# Substitutions in a nanobody against a DUF3806 protein

The starting design was a 118-residue nanobody that lay against its target, a DUF3806 domain-containing protein from Pseudomonadota, mainly through its CDR3 loop. Every structure and change in binding described here was computed, not measured.

Target sequence: MEDRIKANAELVRRVALENMHVEVAYDLDGVRWLDGFIDRQRGEATDEVKRQLATTLGSYLGECIRHTYGGEWIQDPEYGWSVRINGGFSVFPFNKVQKQLADDEGESVLSLFTTIEPLLANAGMSAAPKRPWWKFW

Starting nanobody: EVQLVESGGGLVQPGGSLRLSCTASGMGFRIKKMGWYRQAPGNQRELAATISSGGILTYADSVKGRFTISRDKNTVYLQMNSLKPEDTAVYYCHLLALLFGRVEVLYWGQGTQVTVSS

Here is the predicted structure of the unmutated complex.
């Protein structure tokens, strides 16, 4: 499950290198590439292709977040797969990719990625619990 | 910056009642969903109840008919009636927020102990 997510993220990197001649890592520059790639795909892709892209590209985005900010993949029966980040909050990379692929205004994987650092700074100013309450499942 | 302030909880006898509350505060967010998860010692965390911004309610089967979730602006309430020892758990408020119209973030409260014991 999580292993499949990591394998899908590596698949994105391999396809980018082999088919598009772009070398991407799990970092901000990778997310900048991803942002542009999604924008180029969303006008022409069918709904089925968009669902498949959301699975692989969302995995890649989540790995970029984990490698940059720390965190872990969590599956929640109510909310689905998320990345829980230190500081007691979670973000939803699959949903963000899906919205940017389907969407119009304002949806951006880059926007999600760059919003995390300010959120971590604010969470760090809050009193930390003695035990981590954000451990679920 | 978003913060959740929880209150309520405590020790009650079986058949008793408690009311939990949770207020979301901060700027630049809209509430999409709020509610409670609960976790008993040694168990997985489970959803107890949620309320969406559109007023859609969800309850776990184990609490239907006994728990009522409601919302007034940025405060959500969980009325817990006919409490059973099985309801003993830490109750965690949660908030699915939309920040600045763009970013969905799930926040969790510190948790509130509820103990039902004879």
């Amino acid at each position: 499950m999580e292993d499949r997510i990591k394998a899908n993220a590596e698949l994105v990197r391999r396809v980018a290198l082999e088919n598009m001649h772009v070398e991407v890592a799990y970092d901000l520059d990778g997310v900048r590439w991803l942002d542009g790639f999604i924008d180029r795909q969303r006008g022409e892709a069918t709904d089925e292709v968009k669902r498949q892209l959301a699975t692989t590209l969302g995995s890649y985005l989540g790995e970029c977040i984990r490698h940059t900010y720390g965190g872990e993949w969590i599956q929640d029966p109510e909310y689905g797969w998320s990345v829980r980040i230190n500081g007691g909050f979670s973000v939803f990379p699959f949903n963000k990719v899906q919205k940017q692929l389907a969407d119009d205004e304002g949806e951006s994987v880059l926007s999600l990625f760059t919003t995390i650092e300010p959120l971590l700074a604010n969470a760090g100013m809050s009193a930390a619990p003695k035990r981590p309450w954000w451990k679920f499942w | 910056e978003v913060q959740l302030v929880e209150s309520g909880g405590g020790l009650v006898q079986p058949g008793g009642s408690l009311r939990l509350s949770c207020t979301a505060s901060g700027m630049g967010f809209r509430i999409k969903k709020m509610g409670w998860y609960r976790q008993a010692p040694g168990n997985q965390r489970e959803l107890a109840a949620t309320i969406s911004s559109g007023g859609i309610l969800t309850y776990a089967d184990s609490v239907k008919g006994r728990f009522t979730i409601s919302r007034d602006k940025n405060t959500v309430y969980l009325q817990m009636n006919s409490l059973k020892p099985e309801d003993t758990a830490v109750y965690y408020c949660h908030l699915l927020a939309l920040l600045f119209g763009r970013v969905e973030v799930l926040y969790w409260g510190q948790g509130t102990q509820v103990t039902v014991s004879s």

Numbering runs sequentially along each chain, without an antibody scheme. CDR3 ran beside the target strand carrying Phe89 and Ser90, covered Tyr79 and Phe92, and reached helical residues including Lys96, Lys99 and Leu119. CDR1 and the framework added contacts around the target's Asp76 and Glu78. Each round altered the incumbent, the best design so far.

## Round 1: arginine 102 to threonine, valine 105 to proline

The binder's Arg102 made a backbone hydrogen bond to the target's Lys96, and Val105 rested on the target's Phe89. All told, the variant was predicted to bind far more weakly. No reliable pose emerged. Proline may have distorted the backbone beside the target strand, though threonine could share the blame.

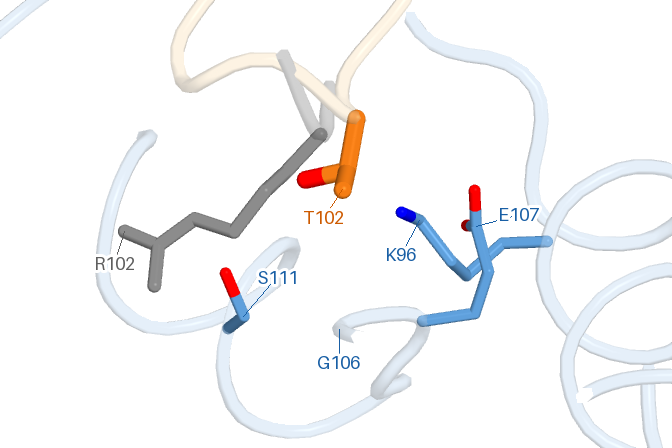
Arginine 102 to threonine, overlaid on the earlier pose, with the old side chain gray, the new one orange and target residues Lys96, Glu107 and Ser111 blue. The close-ups each come from a single predicted structure, whose polar contacts are dashed; a bond that most other predictions lack is treated as absent in the text.

## Round 2: leucine 96 to tyrosine, glutamate 104 to phenylalanine

The binder's Leu96 sat against the target's Tyr79 and Phe92, while Glu104 formed a salt bridge with the target's Lys99. In a word, the prediction was worse. The variant could not be placed with confidence. Plausibly, one ring crowded the aromatic patch or the other cost a useful charge pair.

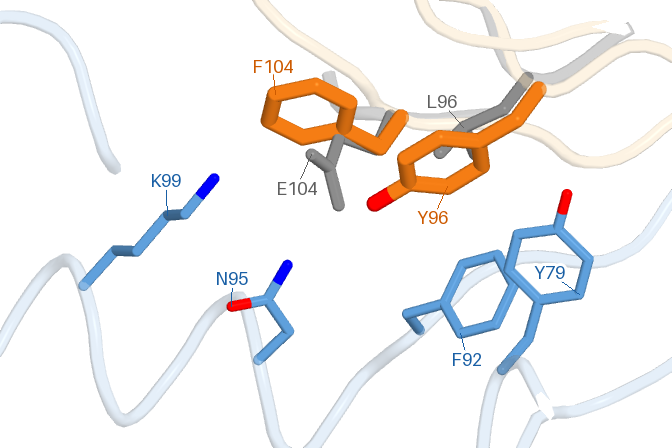
Leucine 96 to tyrosine and glutamate 104 to phenylalanine, with target Tyr79, Phe92 and Lys99.

## Round 3: lysine 33 to aspartate, threonine 50 to isoleucine

The binder's Lys33 paired with the target's Glu78 and leaned on its Tyr79; Thr50, in CDR2, only grazed that glutamate. The modelled interaction was greatly weakened. No dependable pose was found, but turning a salt bridge into facing negative charges is a likely cause.

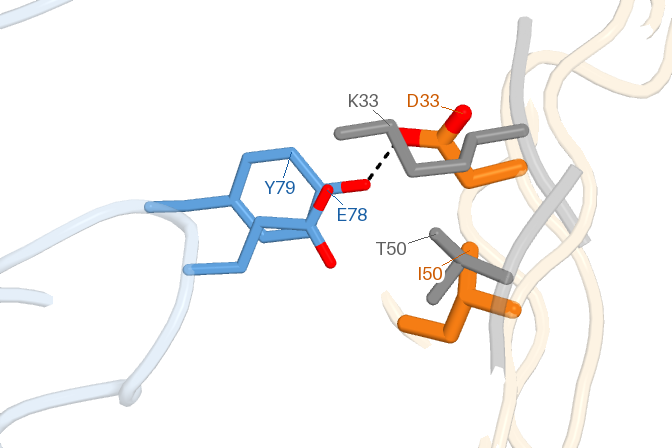
Lysine 33 to aspartate and threonine 50 to isoleucine, with target Glu78 and Tyr79.

## Round 4: arginine 102 to aspartate

The binder's Arg102 held the target's Lys96 through a backbone hydrogen bond. With aspartate, predicted affinity exceeded the incumbent's, and the substitution was carried forward. The bond survived, but Asp102 lay near the target's like-charged Glu107, so the contacts alone do not explain the gain. Perhaps an acid suited the nearby target lysines better.

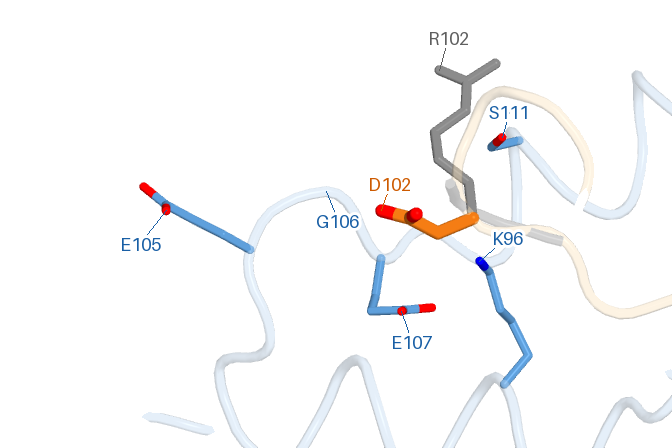
Arginine 102 to aspartate, with target Lys96, Glu107 and Ser111.

## Round 5: glycine 101 to alanine, leucine 106 to isoleucine

The binder's Gly101 had no lasting contact. Leu106 nestled against the target's Tyr79 and Phe92 and bonded backbone to backbone with its Ser90. Computed binding was severely impaired, and no convincing pose remained. The loop may have needed glycine's flexibility, or isoleucine's branch near the backbone may have fitted poorly.

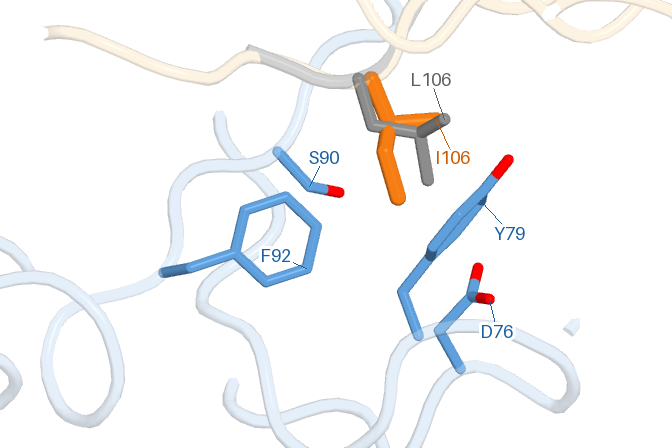
Leucine 106 to isoleucine, overlaid on the earlier pose, with target Tyr79, Ser90 and Phe92.

## Round 6: phenylalanine 100 to tyrosine, glutamate 104 to aspartate

The binder's Phe100 made no consistent contact, and Glu104 paired with the target's Lys99. Overall, this variant was expected to bind more strongly, and it became the incumbent.

Asp104 kept the salt bridge, while Tyr100 still found no regular partner. The binder's Asp102 gained a hydrogen bond to the target's Ser111, and framework Tyr37 packed against the target's Asp76, although Arg45 neared the target's like-charged Arg84. The shorter acid may have reseated the loop, but neither substitution was tested alone.

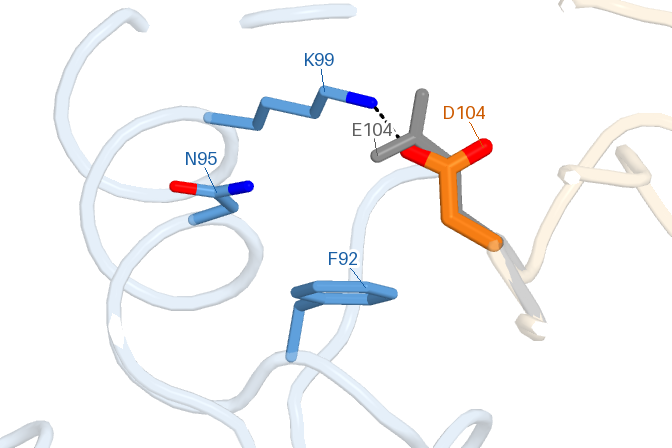
Glutamate 104 to aspartate, with target Phe92, Asn95 and Lys99.

## Round 7: histidine 94 to asparagine, leucine 99 to arginine

The binder's His94 packed against and hydrogen-bonded to the target's Tyr79, and Leu99 touched the target's Leu119. The computed verdict was better, so both substitutions were kept.

Asn94 only brushed the tyrosine, while Arg99 still lay on the leucine, presumably using its hydrocarbon stem. The binder's Tyr100 now reached the target's Leu119 too, and Tyr37 met the target's Pro77. This extra packing may have outweighed the lost hydrogen bond.

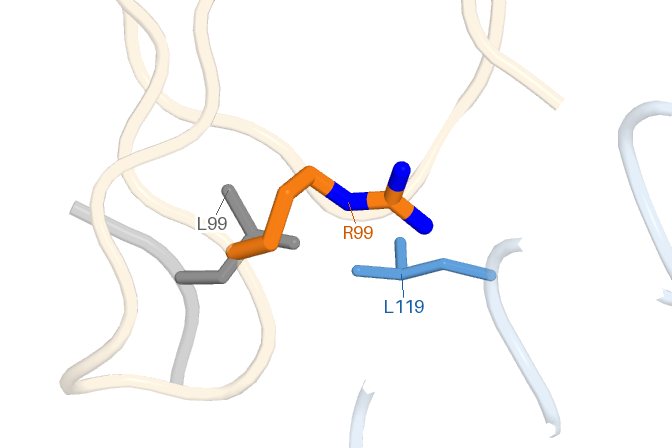
Leucine 99 to arginine, with target Leu119.

## Round 8: tyrosine 107 to histidine

The binder's Tyr107 lay against the target's Phe89. With histidine, the predicted interaction was weakened. His107 merely skimmed the target's Gly88 and Phe89. The smaller, more polar ring probably gave up packing that a new backbone bond, from the binder's Trp108 to that glycine, could not repay.

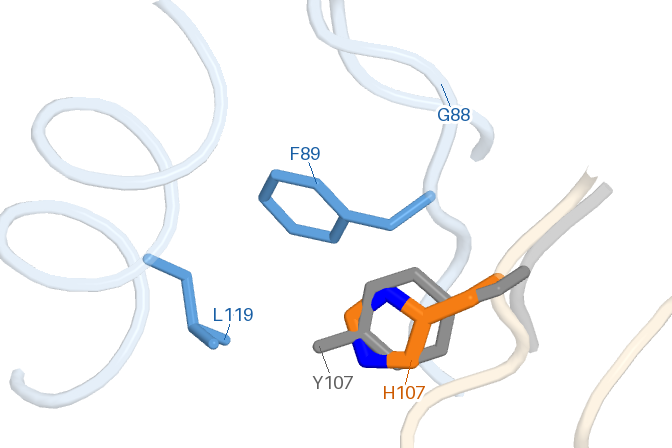
Tyrosine 107 to histidine, with target Gly88, Phe89 and Leu119.

## Round 9: aspartate 102 to glutamate, leucine 106 to serine

The binder's Asp102 hydrogen-bonded to the target's Lys96 and Ser111, while Leu106 engaged the target's Tyr79, Ser90 and Phe92. Expected affinity trailed the incumbent's by a wide margin.

Glu102 kept its bonds, but Ser106 lost the tyrosine, and the binder's Tyr37 shifted from the target's Asp76 to its Glu78. Serine seems the likelier cause, being too small and polar to cover the aromatic patch.

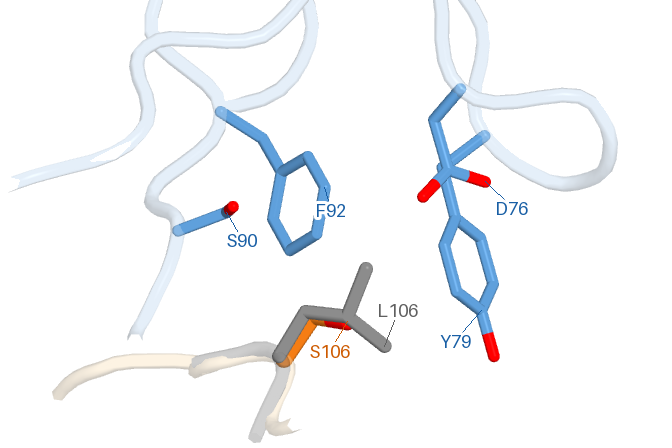
Leucine 106 to serine, with target Tyr79, Ser90 and Phe92.

## Round 10: valine 103 to threonine, valine 105 to leucine

The binder's Val103 packed against the target's Leu112 and Thr115, and Val105 by now touched the target's Phe89 and Leu119. Modelled binding was impaired.

Both positions lost those partners: Thr103 hydrogen-bonded to the target's Lys96, and Leu105 moved to its Val91. The binder's Asp102 switched its backbone bond to the target's Lys99, and Arg99 left the target's Leu119. Added polarity or bulk apparently displaced the loop.

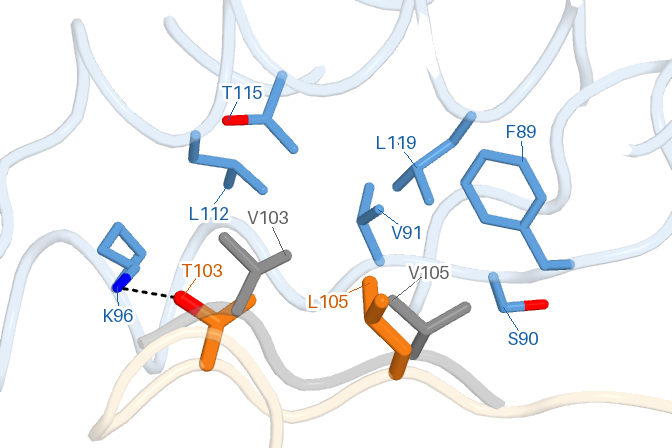
Valine 103 to threonine and valine 105 to leucine, with target Phe89, Val91, Lys96 and Leu112.

## Round 11: leucine 96 to tryptophan, arginine 99 to glycine

The binder's Leu96 spanned the target's Tyr79 and Phe92, and Arg99 rested on the target's Leu119. Altogether, the variant was predicted to bind much more weakly. Trp96 retained only the tyrosine, Gly99 had no stable contact, and the binder's Asp102 lost the target's Ser111. An oversized ring, a missing side chain or both could be responsible.

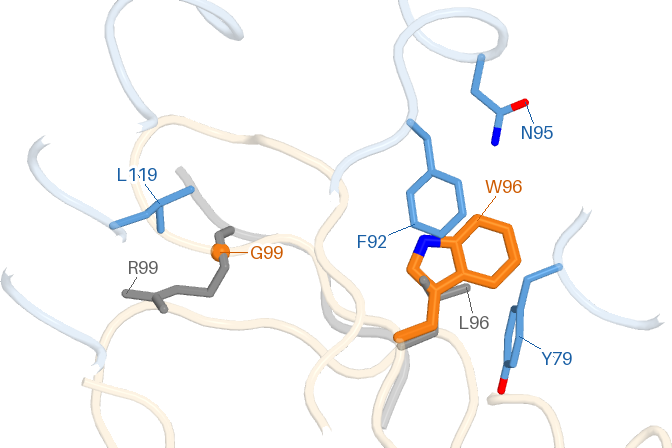
Leucine 96 to tryptophan and arginine 99 to glycine, with target Tyr79, Phe92 and Leu119.

## Round 12: leucine 106 to threonine, tyrosine 107 to aspartate

Together, the binder's Leu106 and Tyr107 covered the target's Tyr79, Phe89 and Phe92. Put briefly, the prediction was far worse. No trustworthy pose emerged, probably because small polar side chains were poor partners for those rings.

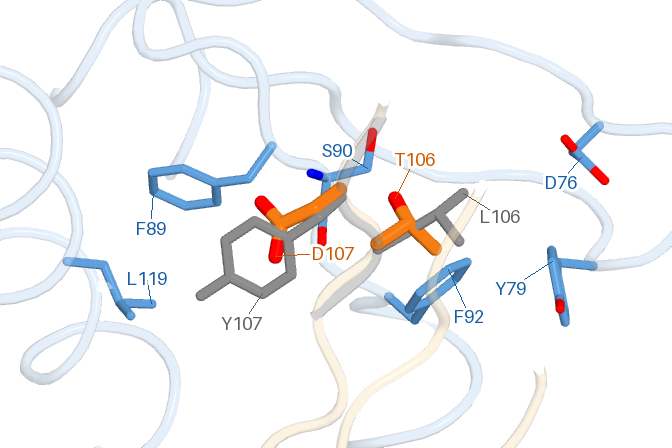
Leucine 106 to threonine and tyrosine 107 to aspartate, overlaid on the earlier pose, with target Tyr79, Phe89 and Phe92.

## Round 13: asparagine 94 to isoleucine, aspartate 104 to tyrosine

The binder's Asn94 hardly reached the target's Tyr79, whereas Asp104 formed the salt bridge to the target's Lys99. The computed interaction was sharply weakened, with no settled pose. As in round 2, a ring had replaced the acid, which suggests the charge pair mattered, although both rounds included another substitution.

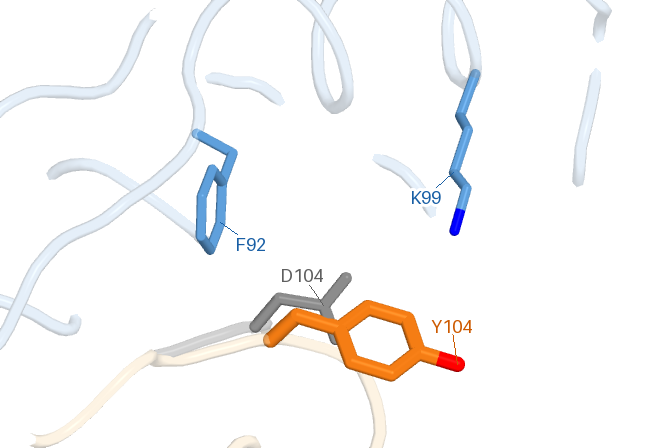
Aspartate 104 to tyrosine, with target Phe92 and Lys99.

## Round 14: arginine 99 to phenylalanine, tyrosine 107 to tryptophan

The binder's Arg99 touched the target's Leu119, and Tyr107 touched its Phe89. Predicted affinity fell far below the incumbent's. Both replacements kept those partners, and Trp107 added the target's Ala123, but the binder's Tyr37 stopped packing against the target's Asp76 and Pro77. The bulky rings may have tilted the nanobody; the local contacts do not explain so large a loss.

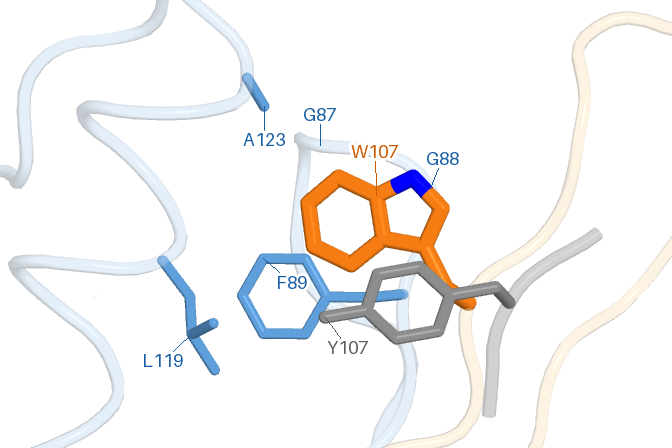
Tyrosine 107 to tryptophan, with target Phe89, Leu119 and Ala123.

## Round 15: valine 103 to aspartate

The binder's Val103 sat against the target's Leu112 and Thr115. With aspartate, modelled binding was heavily impaired. Asp103 formed a salt bridge with the target's Lys96 and still touched its Leu112, but lost Thr115 and approached the acidic Glu107. Next door, the binder's Asp102 lost its hydrogen bonds. A charge in this largely nonpolar spot probably cost more than the salt bridge returned.

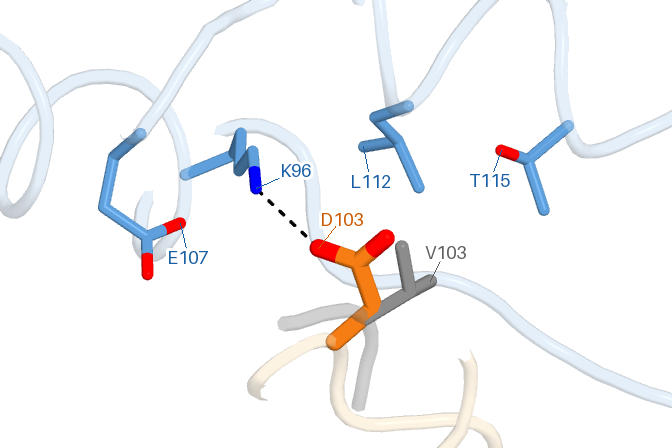
Valine 103 to aspartate, with target Lys96, Glu107, Leu112 and Thr115.

## The final design

The overall best came from round 7 and carried Asn94, Arg99, Tyr100, Asp102 and Asp104. It was predicted to bind far better than the start, with moderate confidence in the interface. In the final model, its Tyr100 lay against the target's Thr115, Pro118 and Leu119.

Final nanobody: EVQLVESGGGLVQPGGSLRLSCTASGMGFRIKKMGWYRQAPGNQRELAATISSGGILTYADSVKGRFTISRDKNTVYLQMNSLKPEDTAVYYCNLLALRYGDVDVLYWGQGTQVTVSS

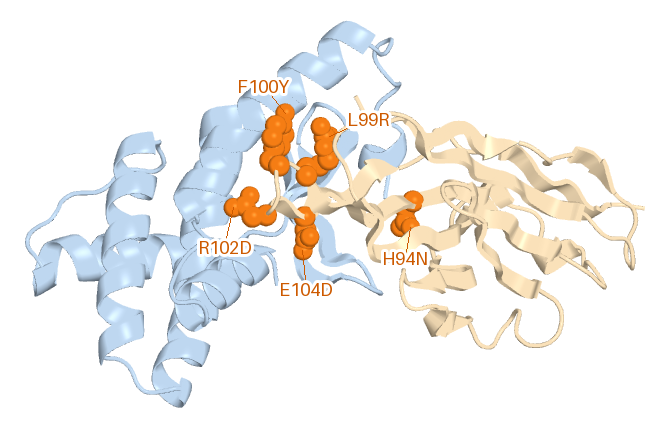
The final complex, with the target pale blue, the binder pale orange and side chains that differ from the start as orange spheres.

## What this target wants

The predictions favor closely fitted hydrophobic side chains in CDR3: leucines at binder positions 96 and 106 over the target's Tyr79 and Phe92, valine at 103 against its Leu112 and Thr115, and valine at 105 with tyrosine at 107 against its Phe89. The target's Leu119 accommodated binder Arg99 and Tyr100, and the backbone pairing with its Ser90 persisted in the best design.

Around that core, they favor lysine at binder position 33 facing the target's Glu78, aspartate at 104 facing its Lys99, and aspartate at 102 near its Lys96 and Ser111.

They argue against larger rings at binder positions 96 and 107, polar residues at 103 and 106, proline at 105, and losing either salt bridge. Most of these warnings rest on paired substitutions; only the predicted penalties for histidine at 107 and aspartate at 103 were isolated.